The target was a bacterial phage tail protein, or possibly one domain of it, and the binder was a nanobody of 123 residues. The site combined a helix and nearby strand with loops and a stretch near the target's C-terminus. All structures and binding outcomes here were computed rather than measured.

Target sequence: MTTYTTIQGDTWDMIAYKVFSDETLMIQIMNLNLDYIDVSIFSAGTVLQLPEVSEVEETASDLPPWKV

Starting nanobody: QVQLVESGGGLVQAGGSLRLSCAASGRTDTIIAIGWFRQAPGKERESVAAINWIIGRTHYADSVKGRFTISRDNSKNTVYLQMNSLKPEDTAVYYCAAADLGPSPDESKYDYWGQGTQVTVSS

Predicted complex (target, then binder):
Amino acid sequence: MTTYTTIQGDTWDMIAYKVFSDETLMIQIMNLNLDYIDVSIFSAGTVLQLPEVSEVEETASDLPPWKV
Amino acid sequence: QVQLVESGGGLVQAGGSLRLSCAASGRTDTIIAIGWFRQAPGKERESVAAINWIIGRTHYADSVKGRFTISRDNSKNTVYLQMNSLKPEDTAVYYCAAADLGPSPDESKYDYWGQGTQVTVSS
Repeated sequence: MTTYTTIQGDTWDMIAYKVFSDETLMIQIMNLNLDYIDVSIFSAGTVLQLPEVSEVEETASDLPPWKV
Repeated sequence: QVQLVESGGGLVQAGGSLRLSCAASGRTDTIIAIGWFRQAPGKERESVAAINWIIGRTHYADSVKGRFTISRDNSKNTVYLQMNSLKPEDTAVYYCAAADLGPSPDESKYDYWGQGTQVTVSS
């Protein structure tokens, strides 16, 4: 199980963007961490579960391209 | 807050191998990606490889694909660049860099940089 430990000032969309380059994954992260659903802005040190999104980048053209 | 120290550079004959290390210290909890860049004299610095520190996904420049491998060791604070089948064209100063965003070939995304380590490949 992959986890992310928050830093001060993290938000759900920021975490999704930082880790997966895709803010829309914030909903999937929130669904794995329902105990924290009322948090808008995180303190440092909250451990969140991350979704297993092994093939997300195969369809996402908005991820940063890696040049050939 | 984040300090990076490269090591492992040196002189090697063409066809040889080297392993570079990048040791991170300080606020390493903020790191999302580590990248290796290189700069030959008179050239622009270019991306070589990068790893997502959180999910483990790796990326490589086409010029090194199949020859170089980026990895993270069991300790969370060190990233390696294994360089095999080295060519004279690989001669450069190699830098590691850290970002609080996912891996990118764009050096402007990396906020912290090491001092660089020289790699020289002789023919």

Residues are numbered sequentially along each chain, not by an antibody scheme. In the starting model, the nanobody's CDR1 rested Thr30 on the target's Ile7 and Ile32 on its Lys18. In CDR2, Asn52 hydrogen-bonded to the backbone of target Val19, Ile54 packed on Tyr4 and Val19, and Ile55 on Phe20. In CDR3, Leu101 lay against target Tyr17, and Gly102 made a backbone-to-backbone hydrogen bond with Lys18. The binder's Ala50, His59, Pro103 and Pro105 surrounded target Trp66.

If P105A was made in CDR3, the binder was predicted to bind about as well as the starting design. Alanine packed on the target's Trp66 just as proline had, although the pose shifted. The proline ring therefore seemed dispensable for this contact, but removing it brought no advantage, and the starting design stayed.

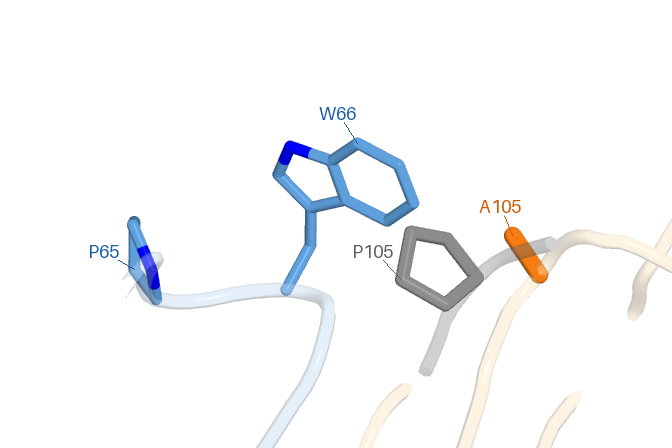
P105A near target Pro65 and Trp66, with the old side chain in gray, the new one in orange and target residues in blue. Each close-up shows one of several predicted models, with close polar atoms joined by dashes; the text counts only contacts that most of the models share.

When D100E was assessed, the mutant performed like the best design so far in the prediction. The binder's Asp100, in CDR3, only grazed target Lys18, and so did glutamate. A longer acid might have reached the lysine to form a salt bridge, but none appeared, and aspartate was retained.

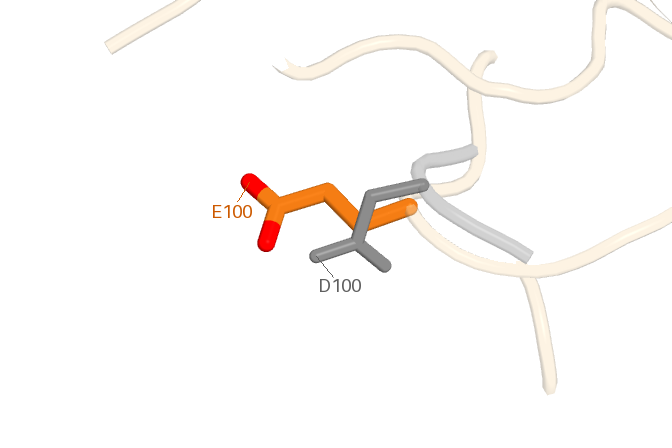
D100E, with no target residue close enough to be drawn.

G102L with P103L rendered the binder far less potent in predicted binding. Gly102 had bonded to the backbone of target Lys18 and Pro103 had packed on Trp66, whereas the mutant could not be placed reliably. Glycine and proline both strongly influence loop shape, so two leucines may have reshaped CDR3. Neither was kept.

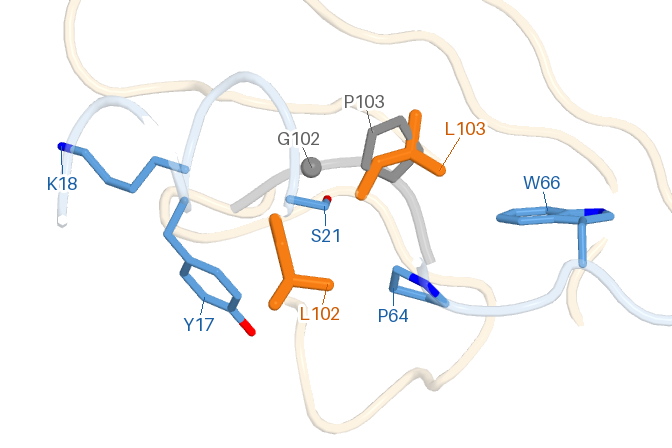
G102L and P103L laid onto the earlier pose, near target Tyr17, Lys18, Ser21 and Trp66.

If I54F, D100E, G102D and S104Y were made together, the binder was expected to bind far worse. No dependable pose emerged. The replacements involved Ile54's packing on target Tyr4 and Val19, Gly102's bond to Lys18 and Ser104's glancing touch on Trp66. D100E had been harmless alone, which cast suspicion on the others without singling one out. The set was dropped.

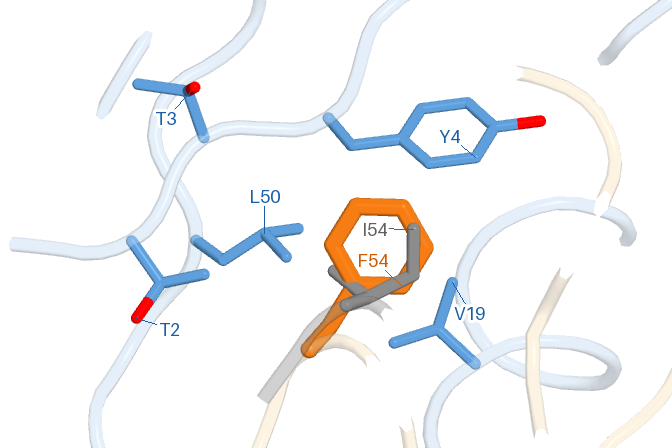
I54F beside target Tyr4, Val19 and Leu50.

Assessed as a group, G102E, P103I, S104Y and P105A gave a mutant predicted to outperform the best design so far. The pose shifted. Glu102 kept the backbone bond to target Lys18 and added a hydrogen bond to Ser21, which glycine had no side chain to make, while the binder's Ile32 gained packing on Val19. Meanwhile the cluster around target Trp66 dispersed: binder Ala50 and His59 let go, Ile103 and Tyr104 had no lasting contact, and Ala105 only brushed Lys67. A firmer hold around target residues 18 to 21 plausibly outweighed that loss, though no single replacement could be credited. All four were carried forward.

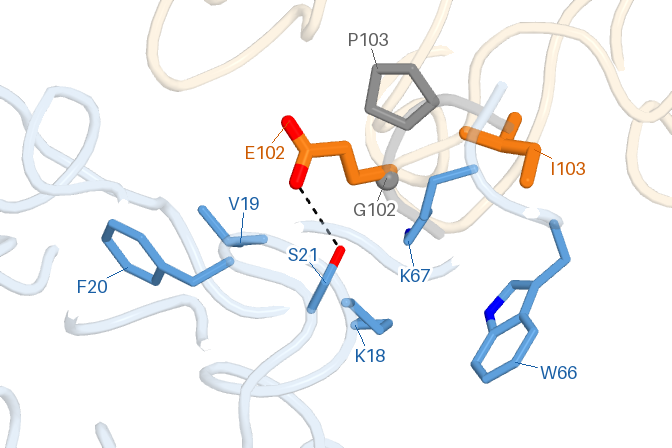
G102E and P103I near target Lys18, Ser21, Trp66 and Lys67.

I55T with L101R lowered the binder's predicted potency. Ile55 had packed on the target's Phe20, but the smaller, polar threonine scarcely reached Phe20 or Val19. Arg101 still lay on target Tyr17 and also packed on Lys18, bringing a positive side chain next to a lysine. Either could have contributed, with the thinner hydrophobic contact the more visible loss. Both were discarded.

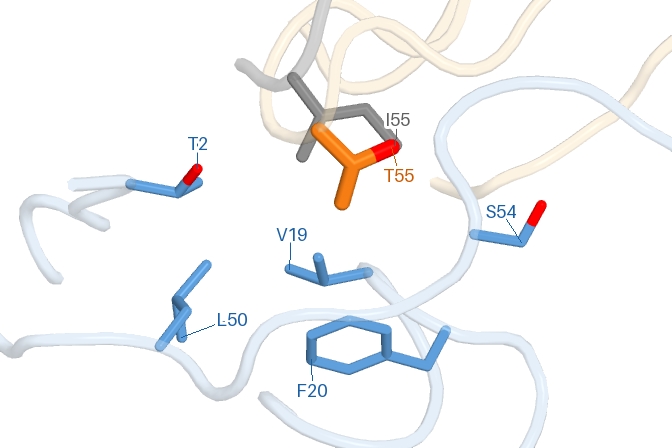
I55T beside target Val19, Phe20 and Leu50.

If N52P and D106G were made, the binder was predicted to bind far worse, and its position on the target became uncertain. Asn52 had hydrogen-bonded to the backbone of target Val19, whereas Asp106 had no regular contact. Proline has no hydrogen-bond donor and restricts the backbone, making it the likelier cause, although glycine could also have loosened CDR3. The pair was set aside.

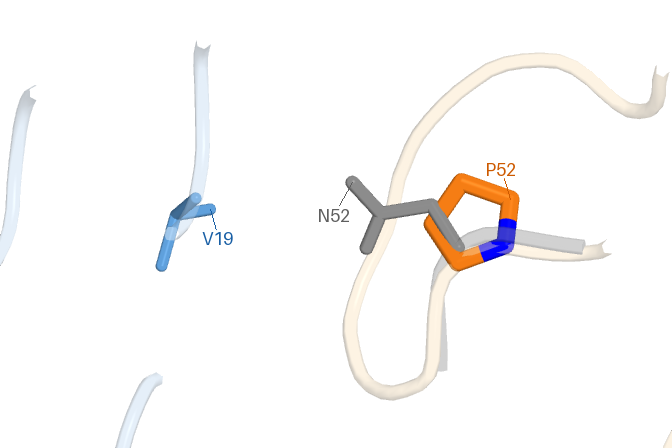
N52P laid onto the earlier pose, beside target Val19.

On assessment, the mutant carrying I54T and Y104W was predicted to underperform the best design so far. Thr54 packed on target Tyr4 and Val19 as isoleucine had, and neither aromatic residue at binder position 104 held a steady contact. Glu102 even gained contacts with target Phe20 and Ser21. The contacts thus did not explain the decline, though a hydroxyl may have suited the nonpolar patch less well. Neither replacement stayed.

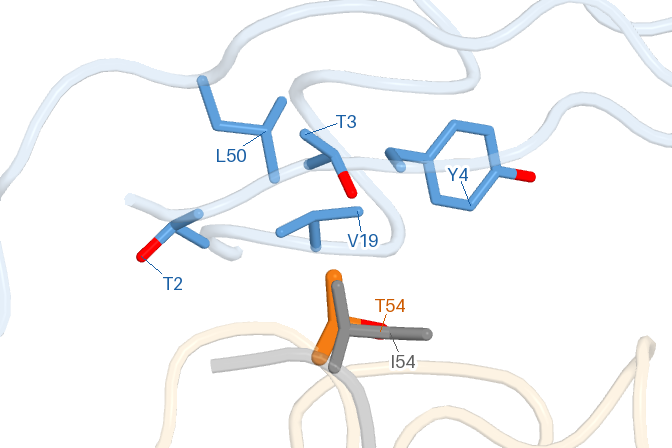
I54T beside target Tyr4, Val19 and Leu50.

I55L with D111P made the binder more potent in predicted binding. Leucine, an isomer of isoleucine that branches farther from the backbone, packed on target Val19 as well as Phe20. The binder's Arg57 gained a hydrogen bond to the backbone of Phe20, and its Thr30 packed on Ile7 again. Position 111 had no stable target contact before or after, so any effect of proline was probably indirect, perhaps stiffening the base of CDR3. The pair entered the best design so far, with the credit undivided.

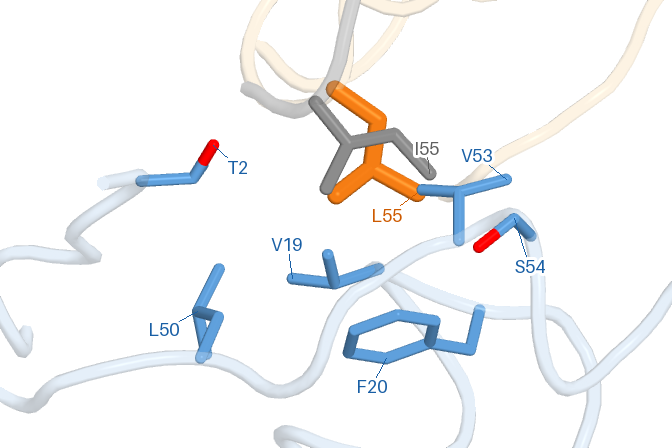
I55L beside target Val19, Phe20, Leu50 and Val53.

If D29V, I54N, R57K and H59K were made, binding was expected to be far worse. Asp29 had packed on target Ile7, Ile54 on Tyr4 and Val19, and Arg57 on Val53 while bonding to Phe20; His59 had no consistent partner. The mutant found no convincing pose. Asparagine on a nonpolar patch and the loss of arginine's hydrogen-bonding head were both plausible costs, and all four were rejected.

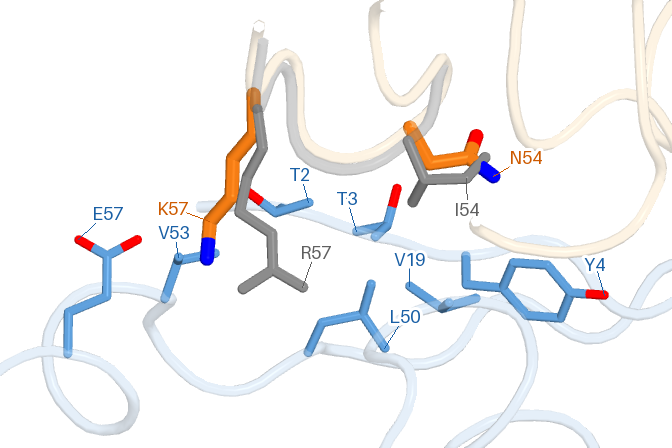
I54N and R57K laid onto the earlier pose, near target Tyr4, Val19, Leu50 and Val53.

Assessed together, I32F and L101I were predicted to fall far short of the best design so far. Ile32 had packed on target Lys18 and Val19, and Leu101 on Tyr17 and Lys18, but the mutant could not be docked with confidence. Both replacements remained hydrophobic, suggesting that shape mattered here: a ring or a branch nearer the backbone may have crowded the target helix. Neither was adopted.

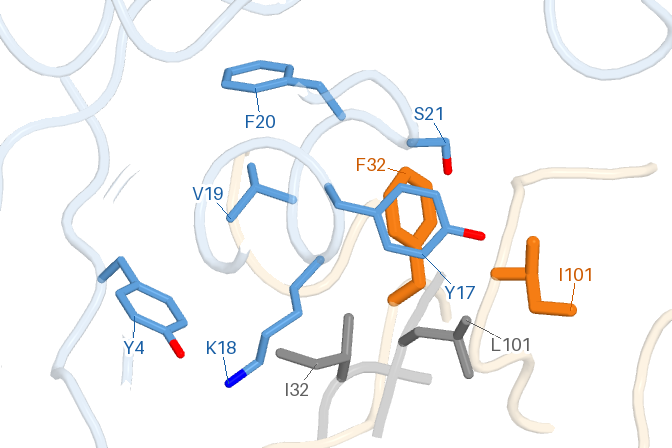
I32F and L101I near target Tyr17, Lys18 and Val19.

L55I, E102G, Y104S and A105P, all returns to starting residues, rendered the binder far less potent in the model. Pro105 recovered its packing on target Trp66, and Ile55 touched Phe20 and Val53 but left Val19. Gly102 kept the Lys18 bond but lost Ser21, Ser104 gave up the packing on Lys67 that Tyr104 had by then acquired, and Arg57 lost its bond to Phe20. Regaining Trp66 apparently could not make up for these losses, and the reversions were not kept.

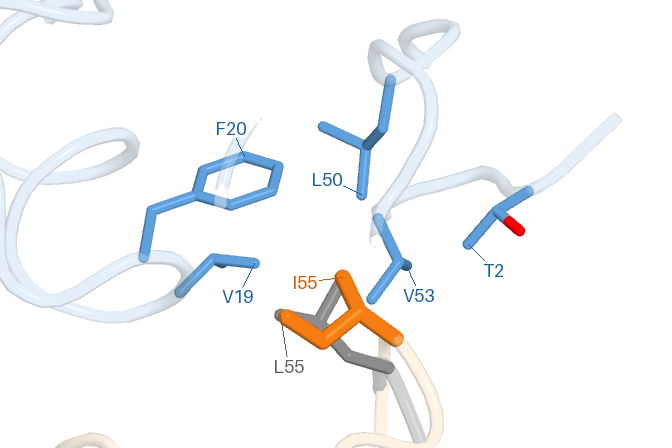
L55I beside target Val19, Phe20 and Val53.

If L55G, L101I, E102H and Y104W were made, the binder was predicted to bind far worse, with no trustworthy pose. Glycine removed the side chain covering target Val19 and Phe20, while the other replacements altered the residues meeting Tyr17, Lys18, Ser21 and Lys67. With so much changed, the cause could not be located, and the best design so far stood.

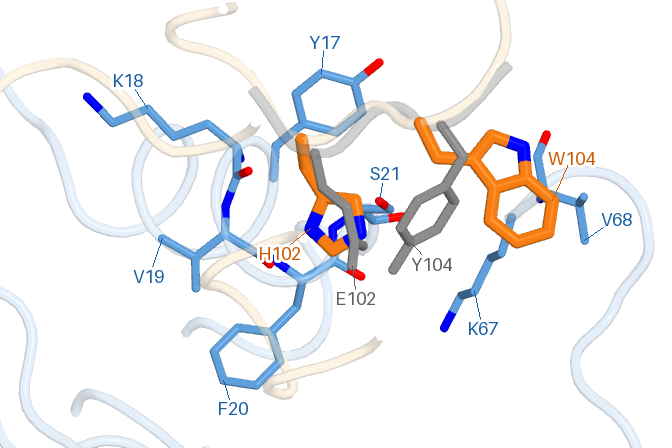
E102H and Y104W laid onto the earlier pose, near target Lys18, Ser21, Lys67 and Val68.

When D100T was assessed, its predicted binding matched that of the best design so far. Threonine skimmed target Lys18 as aspartate had, and the neighbouring Leu101 lost its packing on Tyr17 without evident cost. Together with D100E, this suggested that neither charge nor length mattered much at binder position 100. Aspartate remained.

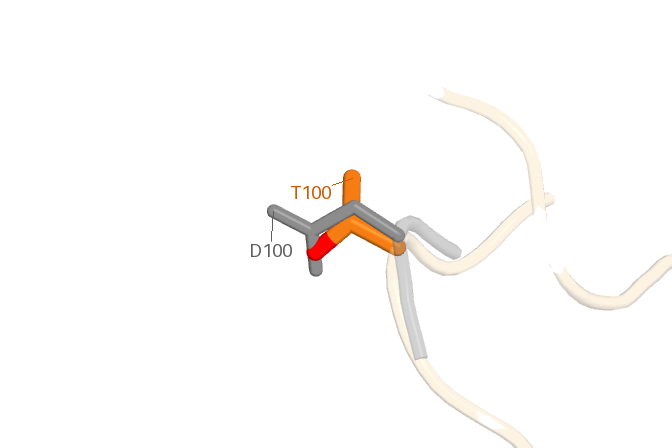
D100T, with no target residue near enough to be shown.

L101H with Y104G left the binder far less potent in predicted binding. His101 still packed on target Tyr17 and Lys18, but Gly104 lost tyrosine's contact with Lys67. The binder's Thr30 left Ile7, Arg57 lost its bond to Phe20, and Glu102 now packed on Ser21 and bonded to it through backbone instead of as before. Such widespread changes suggested that the binder had settled differently, perhaps through a more flexible CDR3. Both replacements were dropped.

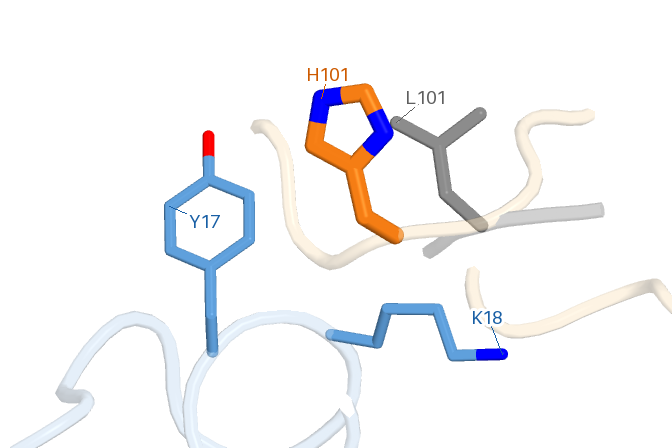
L101H beside target Tyr17 and Lys18.

If L55Y was made, the binder was expected to bind far worse. Leucine had packed on target Val19 and Phe20, whereas tyrosine yielded no reliable pose. Here a lone replacement was responsible. Its rigid, hydroxyl-tipped ring was probably too large for a spot that accommodated leucine and isoleucine, and leucine stayed.

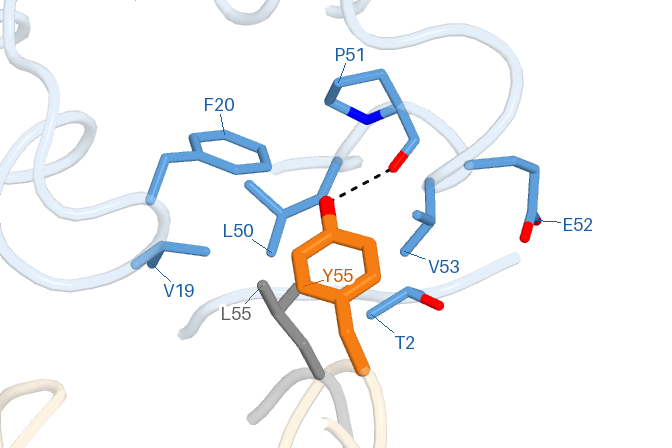
L55Y beside target Val19, Phe20, Leu50 and Val53.

Assessed alone, W53T was predicted to outperform the best design so far. Neither tryptophan nor threonine at this CDR2 position kept steady contact with the target, yet the binder's Arg57 gained a salt bridge with target Glu55. Removing the bulky ring may have let the loop settle more favorably, although the contacts did not show how. The replacement was kept.

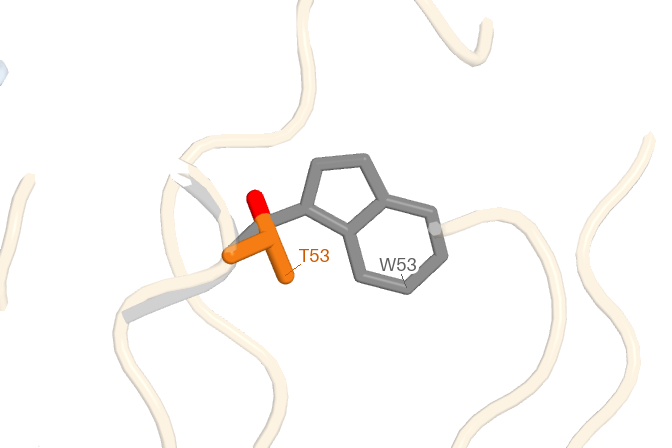
W53T, with no target residue within drawing range.

That mutant was the best overall, with far better predicted binding than the start. It carried W53T, I55L, G102E, P103I, S104Y, P105A and D111P.

Final nanobody: QVQLVESGGGLVQAGGSLRLSCAASGRTDTIIAIGWFRQAPGKERESVAAINTILGRTHYADSVKGRFTISRDNSKNTVYLQMNSLKPEDTAVYYCAAADLEIYADESKYPYWGQGTQVTVSS

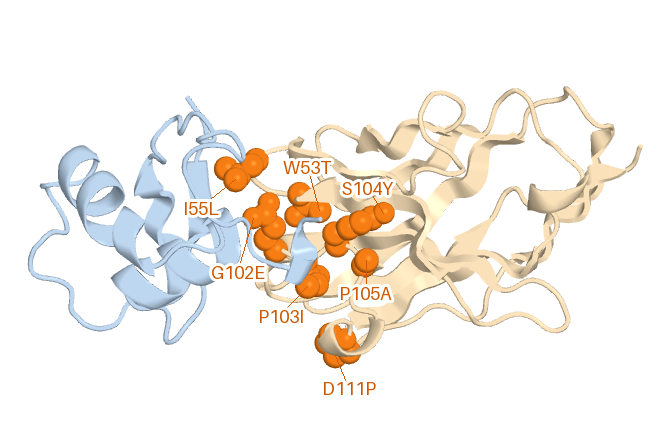
The whole final complex, with the target in pale blue, the binder in pale orange and side chains that differ from the start as orange spheres.

In the final, confidently modelled interface, the target's stretch from Tyr17 to Ser21 was central. The predictions favored covering its nonpolar surface with medium-sized aliphatic side chains: the binder's Ile32 on Lys18 and Val19, Ile54 on Tyr4 and Val19, Leu55 on Val19 and Phe20, and Leu101 on Tyr17 and Lys18. They also favored hydrogen bonds to its backbone, from binder Asn52 to Val19, Arg57 to Phe20 and Glu102 to Lys18.

Around that core, the preferred design paired charges. Binder Glu102 bonded to Ser21 and formed a salt bridge with Lys67, while Arg57 paired with target Glu55 despite also lying near the like-charged Lys67. The binder's Ile103 packed on Trp66, Tyr104 on Lys67 and Val68, His59 on Val68, and Asp29 and Thr30 on Ile7. Binder position 100 tolerated both alternatives tried, and position 53 favored threonine over tryptophan.

The clearest thing to avoid, by these predictions, was tyrosine at binder position 55. More tentatively, because the replacements came in groups, they disfavored polar residues at 54 and 55, glycine at 55 or 104, phenylalanine at 32 or 54, proline at 52, replacing Leu101, and restoring the original packing on Trp66 at the expense of the hold on Val19, Phe20 and Ser21.